Designing a minibinder against a Burkholderia phage-related integrase

The binder covers a patch of strands and neighbouring loops on a phage-related integrase from the Burkholderia cepacia complex. This surface mixes aromatic rings with arginines and takes in part of the N-terminal tail. The binder is a helical protein of 91 residues. All structures and binding outcomes here come from prediction, and none has been measured.

Target sequence: MATPIVSKTARDKLPPRREPYFARVQSGLYVGFRKLAEGDGTWIARRRNEAGKQEYKALGTLPSFDDAVKATLEWSKAADAVDVRTELTH

Starting binder: SKKKMKKARKKYKKRIKKAKSEKEAEKIFEELIRKLFDAIEKGEITEDEFYSLMSWPFIFDLDDIFEERYGSNFIEFFYEVLAKEREKRKQ

In silico complex, binder last:
């Protein structure tokens, strides 16, 4: 069994729907692919922040799962840096 | 129907939290999936109802539990269980 959003072939076979299909990047960090009836589909990232709340970032149209994972990780690192900075100002 | 799905999610989440091992937790989830596929075949629920029960908030909650307790990737297990069950029922 393979996560259904890693390869283009797998993504092309997905039924279109409103909710994204998610894969886990690392603990508390996910990348999703929204399969559209027409077009290339769109990517979204989801993270659990230090407060335990869920945060989402629209990633747009990216050519591959690897690009989406890289964007997700970059966003998470930037968001973590903000969280640490906020904690240090207590 | 929505009330029944919310109750079923709560029941299985509670059972998974009470599991004494990763294998026991996995078997509980596999049981849920088998029962839902059986219900679809019997006409007791629709495919739309199945996916509504398997909502991403529910699946993410289970992933949090598996990560916290076992250090494992429930998302991959979720897809694996679905694929295995679908394959069994094509035969």
């Amino acid at each position: 069994m393979a996560t259904p959003i890693v390869s283009k072939t797998a993504r092309d076979k997905l039924p279109p729907r409103r909710e994204p299909y998610f894969a886990r990047v690392q603990s508390g960090l996910y990348v999703g692919f929204r399969k559209l009836a027409e077009g290339d589909g769109t990517w979204i990232a989801r993270r659990r922040n230090e407060a335990g709340k869920q945060e989402y970032k629209a990633l747009g149209t990216l050519p591959s799962f690897d690009d989406a994972v890289k964007a997700t990780l970059e966003w998470s690192k930037a968001a973590d840096a903000v969280d640490v900075r906020t904690e240090l100002t207590h | 129907s929505k009330k029944k799905m919310k109750k079923a999610r709560k029941k299985y989440k509670k059972r998974i939290k009470k599991a004494k091992s990763e294998k026991e937790a996995e078997k509980i989830f596999e049981e849920l999936i088998r029962k839902l596929f059986d219900a679809i075949e019997k006409g007791e629920i629709t495919e739309d109802e199945f996916y509504s029960l398997m909502s991403w908030p529910f699946i993410f909650d289970l992933d949090d539990i598996f990560e916290e307790r076992y250090g494992s990737n429930f998302i991959e297990f979720f897809y694996e269980v679905l694929a295995k069950e679908r394959e069994k029922r094509k035969q």

At the outset, the binder's helix 4 crosses the target's strands. Its Trp56 and Phe60 lie against aromatic residues around target Phe22, while its Asp63, Asp64 and Glu67 face target Arg24 and Arg48. Helix 5 reaches toward the target's N-terminus. Each candidate carries mutations in the binder and is compared with the reference, the best design so far.

1. With D63E and A83N, predicted affinity falls sharply. In the reference, Asp63 on helix 4 forms a salt bridge with target Arg24 and a hydrogen bond with target Tyr30, while Ala83 on helix 5 touches target Met1. The candidate has no reliable binding pose. Glutamate keeps the charge but may overshoot these partners, although A83N could also be responsible.

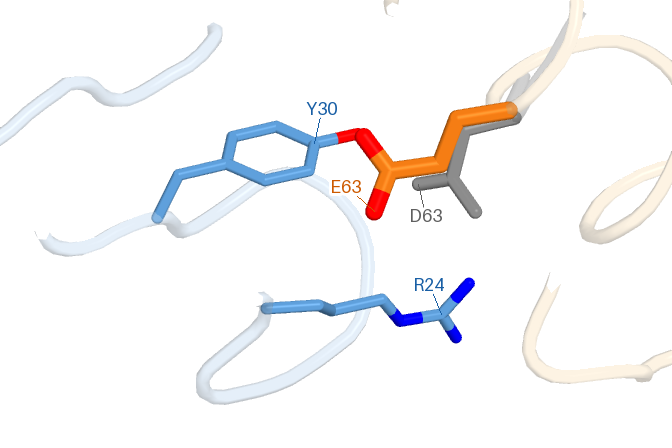
D63E overlaid on the earlier design's pose near Arg24 and Tyr30, with the old side chain gray, the new one orange and target residues blue. Dashes in these pictures mark polar contacts in a single prediction; a bond that most other predictions lack is treated as absent in the text.

2. F60E alone has a strongly negative predicted effect. Phe60, on helix 4, nestles among target Phe22, Tyr30 and Arg46, and with glutamate there the binder cannot be placed with confidence. An acid might seem a good partner for Arg46, but this largely aromatic site probably needs the broad nonpolar face of a ring.

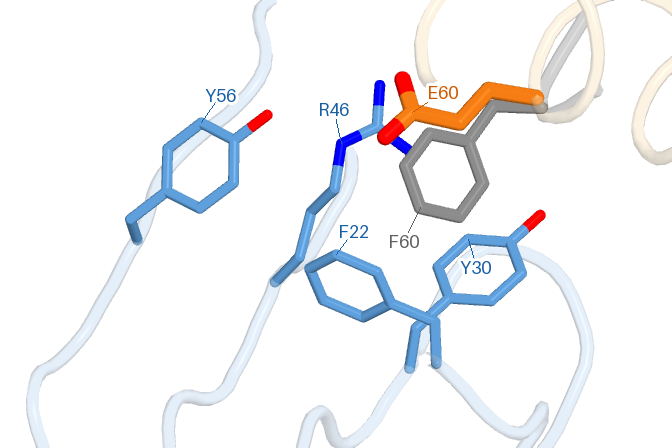
F60E overlaid on the earlier pose, with target Phe22, Tyr30, Arg46 and Tyr56.

3. I75V and Y79W together outperform the reference by a wide margin in silico. Both sit on helix 5. Ile75 touches target Tyr30, whereas the smaller valine also meets Ala23 and Arg24. Trp79 retains the tyrosine's contacts with target Thr3 and Pro4 and its hydrogen bond to the Phe22 backbone, and adds Ala2 and Tyr21. The helix seems to seat more snugly, though this pair cannot tell us which mutation matters more. Both are carried forward.

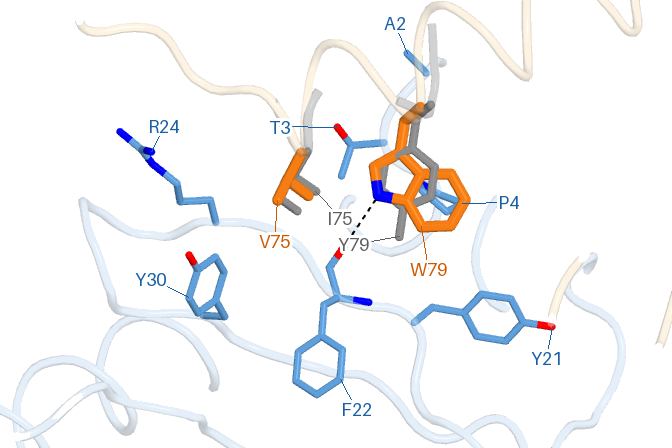
Y79W and I75V with target Ala2, Thr3, Pro4, Tyr21, Phe22, Arg24 and Tyr30.

4. Y51A with N73L makes the modelled interaction much weaker. Tyr51 on helix 3 rests against target Arg17, and Asn73, in the loop before helix 5, against target Arg24. No dependable pose emerges. Removing a ring from one arginine and putting a greasy side chain beside the other could each be costly.

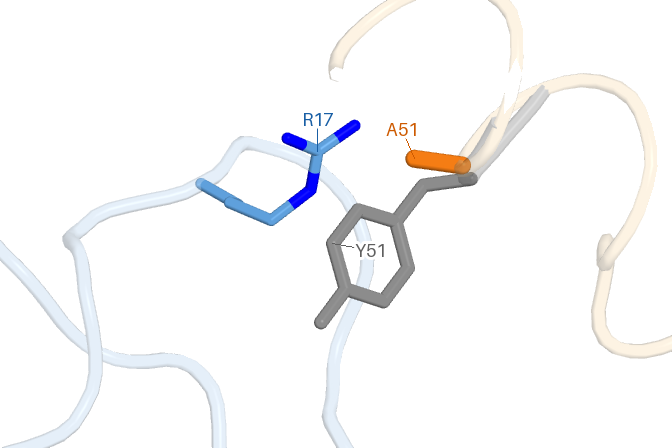
Y51A overlaid on the earlier pose beside target Arg17.

5. D63A plus E67R is expected to reduce affinity greatly. Both of these helix 4 acids form salt bridges with target Arg24, and Glu67 also touches target Ser27. The candidate's placement becomes uncertain, plausibly because Arg24 loses its acidic partners and faces a positive charge instead.

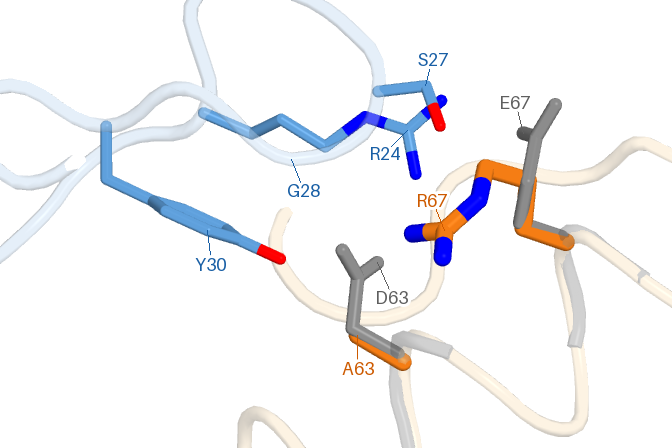
D63A and E67R overlaid on the earlier pose, with target Arg24, Ser27, Gly28 and Tyr30.

6. The candidate carrying D64E and A83W underperforms badly in silico. On helix 4, Glu64 preserves the aspartate's salt bridge with target Arg48. Trp83 only grazes target Met1, much as the alanine grazes Ala2. Elsewhere, binder Tyr51 loses touch with target Arg17, but these modest shifts do not readily explain so large a drop.

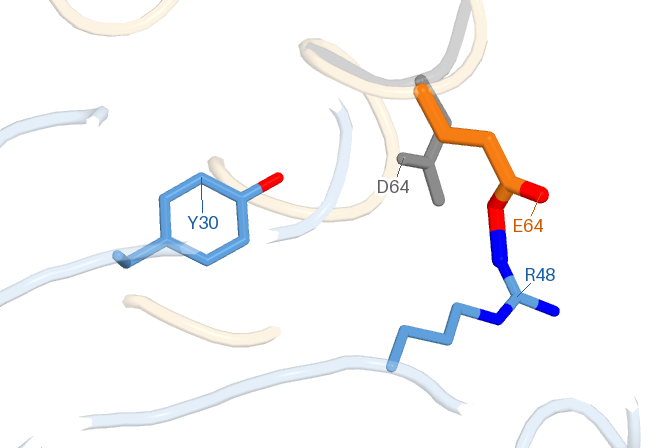
D64E with target Tyr30 and Arg48.

7. On its own, V75F makes predicted affinity fall steeply. Valine fits against target Ala23, Arg24 and Tyr30, while phenylalanine leaves no trustworthy pose. Since isoleucine is also accommodated here, the likely problem is a ring too bulky for a space suited to compact, branched side chains.

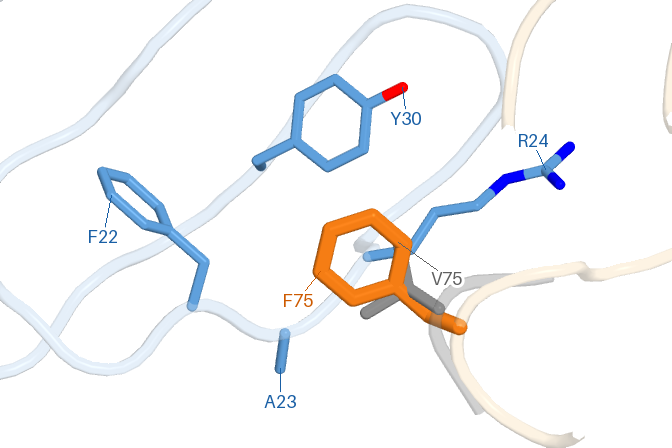
V75F with target Phe22, Ala23, Arg24 and Tyr30.

8. D48E leaves predicted affinity about the same. The binder's Asp48, on helix 3, forms a salt bridge with target Arg17, but glutamate finds no lasting partner. Meanwhile, binder Trp56 gains a backbone hydrogen bond to target Glu19. The bridge may be dispensable, or its loss may be offset. The reference keeps aspartate.

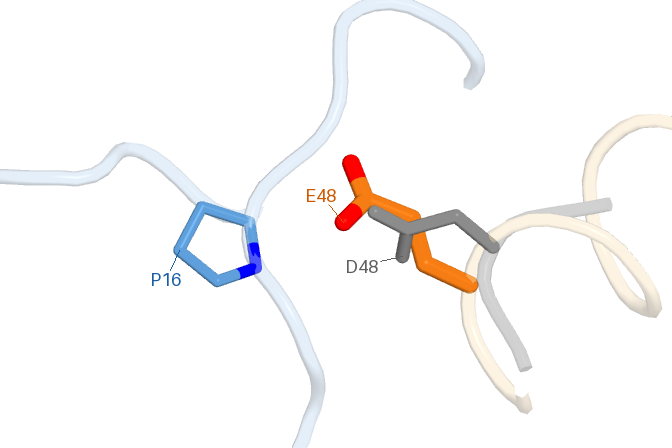
D48E near target Pro16, with the old binder overlaid on the new pose.

9. With D63F, the modelled interaction gets far weaker. Phenylalanine can supply neither the salt bridge to target Arg24 nor the hydrogen bond to target Tyr30, and the pose is no longer well defined. This single mutation shows that position 63 is sensitive in its own right, and suggests that a short carboxylate suits it.

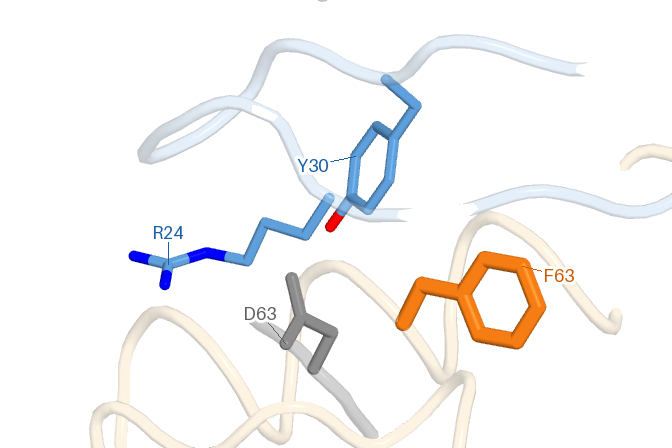
D63F with target Arg24 and Tyr30.

10. For D64Y with E67Y, the predicted effect is heavily negative. The mutations remove the acids that pair with target Arg48 and Arg24, respectively, and no convincing pose remains. Tyrosine can stack against arginine, but here the rings apparently cannot stand in for the charges, at least when both are replaced.

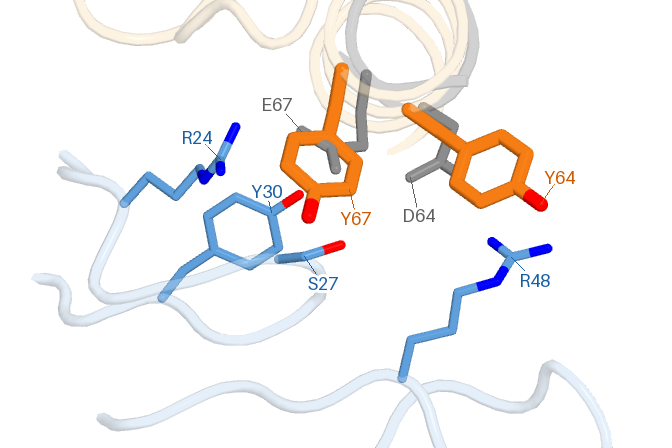
E67Y and D64Y with target Arg24, Ser27, Tyr30 and Arg48.

11. Y51H, F60P and S72A together are expected to reduce affinity severely. In the reference, Tyr51 meets target Arg17, Phe60 fills the site by target Phe22, Tyr30 and Arg46, and the loop residue Ser72 brushes target Arg24. The candidate cannot be positioned reliably. Proline is the obvious suspect, since it removes the ring and tends to break helices, but its effect is not isolated.

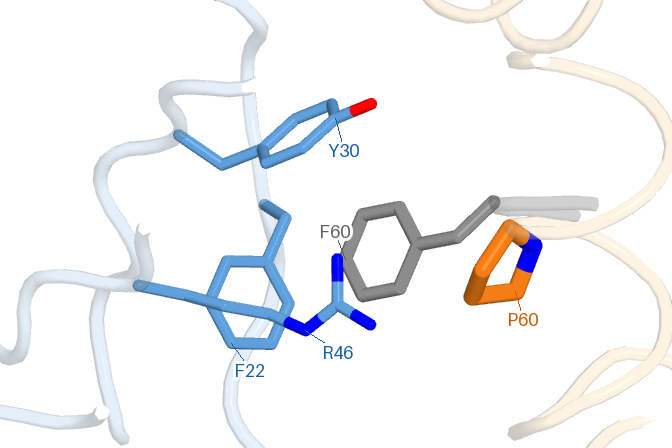
F60P overlaid on the earlier pose, with target Phe22, Tyr30 and Arg46.

12. With Y51W, predicted affinity rises. Tryptophan lies against target Arg17 just as tyrosine does, so the gain comes without a new partner. The larger, electron-rich indole probably offers the arginine a better surface for packing and cation–π interaction. This candidate becomes the reference.

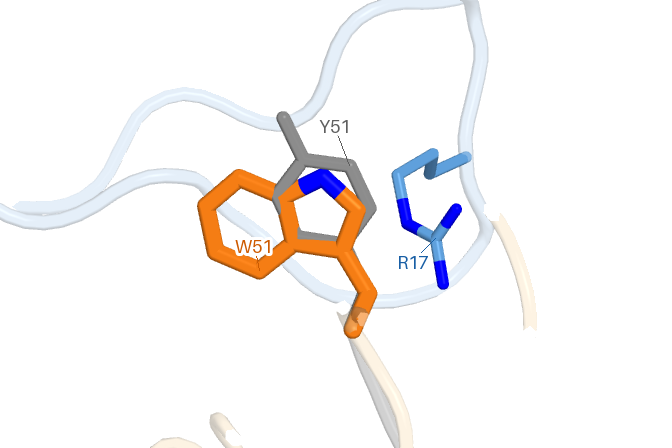
Y51W beside target Arg17.

13. S52D has an essentially neutral predicted effect. Ser52 on helix 3 has no consistent target contact, whereas aspartate forms a salt bridge with target Arg17. Nearby contacts grow, including binder Trp51 with target Tyr21, but binder Asp63 loses its packing against target Arg24 and binder Glu67 its contact with target Ser27. These changes may cancel out, and the mutation is not adopted.

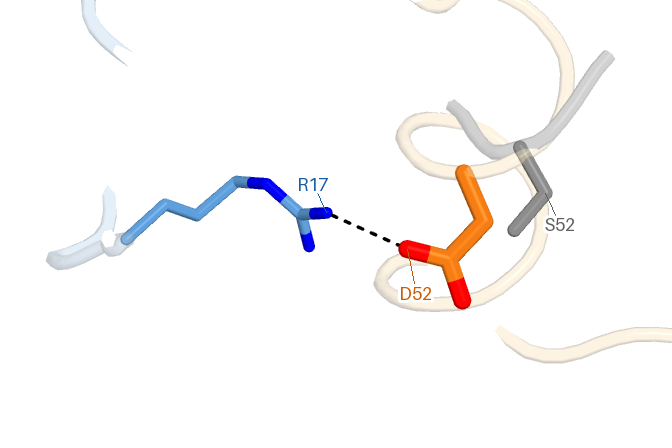
S52D beside target Arg17.

14. S72W combined with E80W falls far short of the reference in silico. Trp72 hydrogen-bonds to target Arg24 through the backbone, which needs no indole. On helix 5, Glu80 skims target Ala2, while Trp80 makes no persistent contact. Binder Asp63 also loses its packing against target Arg24. The added bulk buys little, though the contacts leave the size of the loss unexplained.

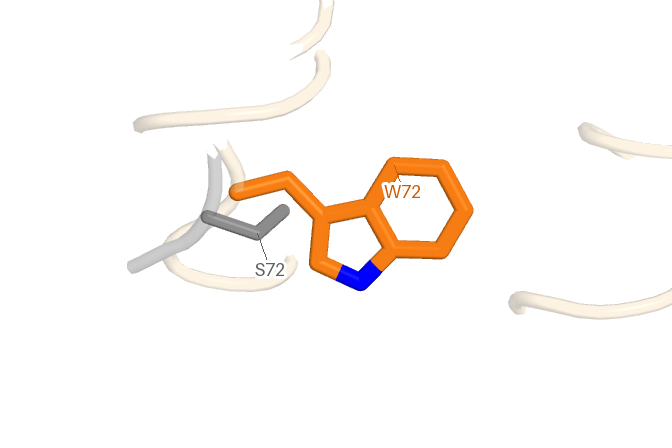
S72W, with no target residue close enough to be drawn.

15. With S52D, E67D and N73D, the modelled interaction gets stronger. Asp52 again pairs with target Arg17. The shorter Asp67 keeps the salt bridge to target Arg24, lies against that side chain and now hydrogen-bonds to target Ser27. Asp73 touches Arg24 as the asparagine does, bringing extra negative charge beside it. Because S52D alone is neutral, the gain probably involves one or both of the other mutations. All three enter the reference.

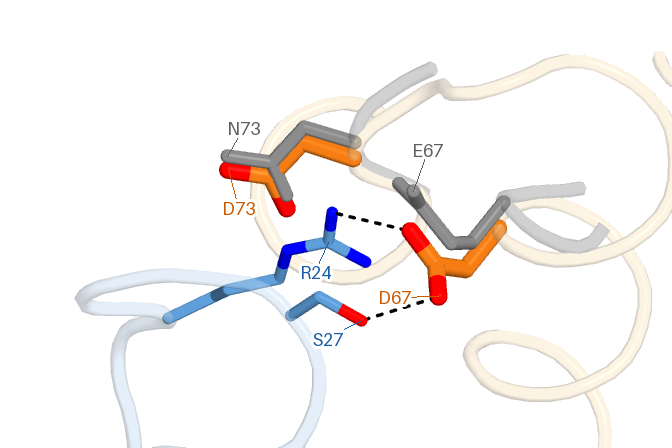
E67D and N73D with target Arg24 and Ser27.

16. D67N is expected to reduce affinity substantially. Asparagine keeps the hydrogen bond to target Ser27 but loses the salt bridge and packing with target Arg24. The surrounding network rearranges: binder Asp63 switches its salt bridge from Arg24 to target Arg48, and binder Ser72 and Val75 let go of Arg24, although Asp73 now pairs with it. As asparagine and aspartate are nearly the same size, the charge at 67 appears to be what organizes this region.

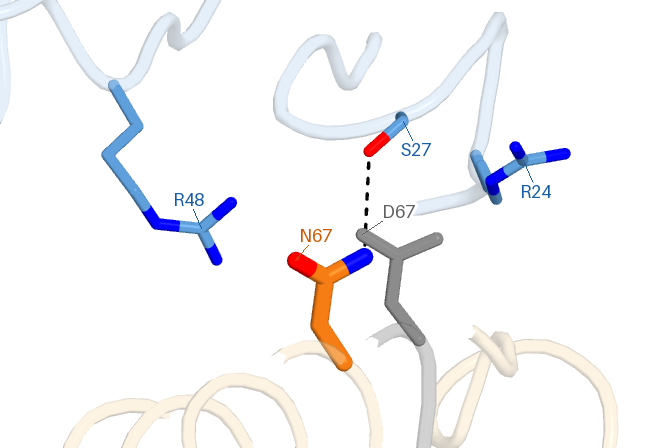
D67N with target Arg24, Ser27 and Arg48.

17. With the reversion W79Y, predicted affinity falls. Tyrosine still reaches target Ala2, Thr3 and Pro4 and hydrogen-bonds to the Phe22 backbone, but it leans on Phe22 in place of Tyr21. Binder Val75 loses target Ala23, and binder Asp48 and Asp52 lose their salt bridges to target Arg17. Tryptophan therefore contributes in its own right, perhaps by steadying the binder's overall orientation, and it stays.

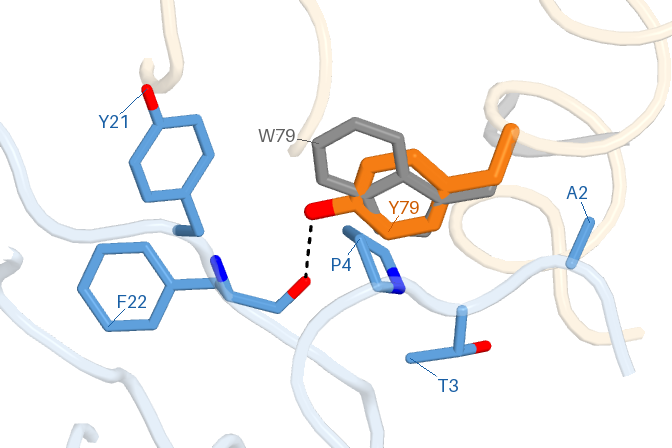
W79Y with target Ala2, Thr3, Pro4, Tyr21 and Phe22.

18. D52R, F60I and D73N give a strongly negative predicted effect, with no credible pose. Arg52 replaces an acid paired with target Arg17 by a like charge, and Ile60 removes the ring from beside target Phe22, Tyr30 and Arg46. Either could do the damage. Asn73, next to target Arg24, is a less likely cause, since earlier references carry it.

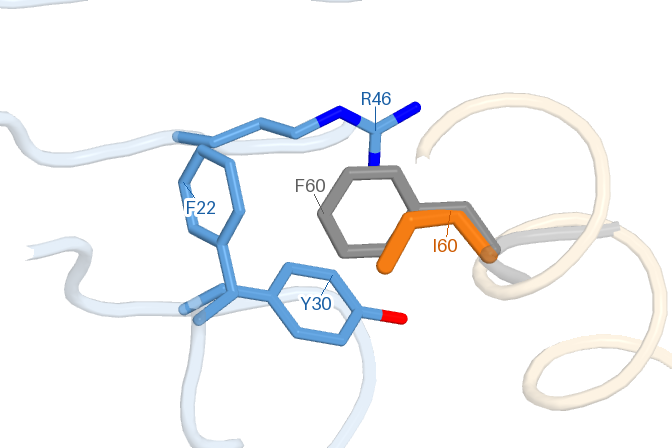
F60I overlaid on the earlier pose, with target Phe22, Tyr30 and Arg46.

19. F60L, D63E and D64K together make the modelled interaction much weaker, and the binding arrangement is left unresolved. Leucine lacks the flat face that Phe60 presents to the target's aromatics, glutamate lengthens the acid serving target Arg24 and Tyr30, and lysine puts a positive charge opposite target Arg48. Each is a plausible liability, and their shares cannot be separated.

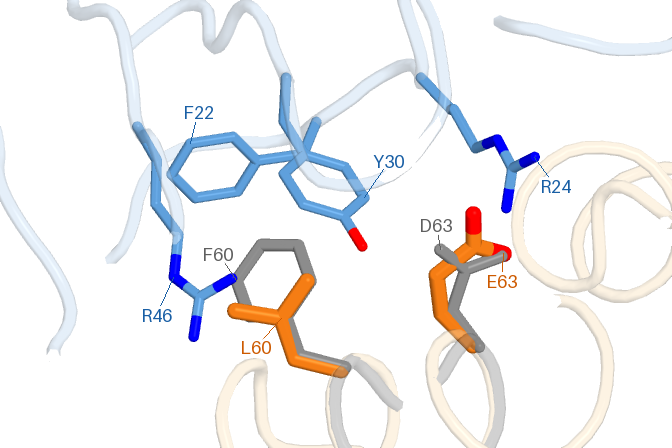
F60L and D63E overlaid on the earlier pose, with target Phe22, Arg24, Tyr30 and Arg46.

The best design overall is candidate 15, which carries Y51W, S52D, E67D, N73D, I75V and Y79W. Its interface is predicted with confidence, and it far outperforms the starting binder in silico.

Final binder: SKKKMKKARKKYKKRIKKAKSEKEAEKIFEELIRKLFDAIEKGEITEDEFWDLMSWPFIFDLDDIFDERYGSDFVEFFWEVLAKEREKRKQ

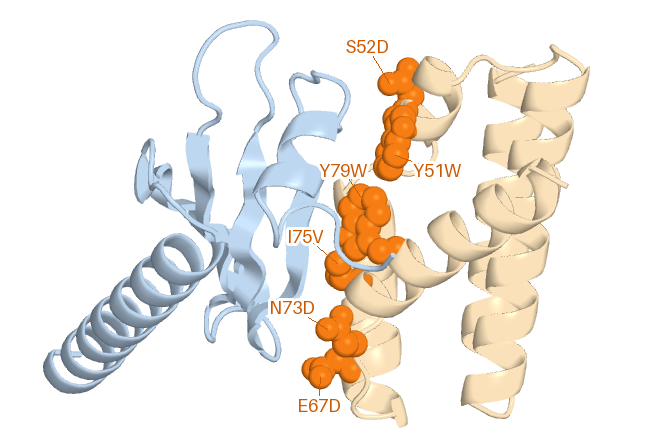
The final complex, with the target pale blue, the binder pale orange and the side chains that differ from the start as orange spheres.

For this target, the predictions favor aromatic packing flanked by acids that meet its arginines. On the binder, that means phenylalanine at 60 against target Phe22, Tyr30 and Arg46, tryptophan at 79 between the target's N-terminus and Tyr21, tryptophan at 51 against target Arg17, and a compact branched residue such as valine at 75. Binder Trp56 also lies along target residues 19 to 22, though it is never varied.

Around target Arg24, the predictions favor aspartates at binder positions 63 and 67, which also hydrogen-bond to target Tyr30 and Ser27, respectively. Binder Asp64 opposite target Arg48 and Asp73 beside Arg24 fit the same pattern, but neither is tested alone. The salt bridges from binder positions 48 and 52 to target Arg17 appear to matter less. The changes to avoid, on these predictions, are losing the ring at 60, removing the charge at 63 or 67, and putting a bulky ring at 75. Positive charges facing the arginines and tryptophans at 72, 80 or 83 also look unpromising, though they appear only in combination with other mutations.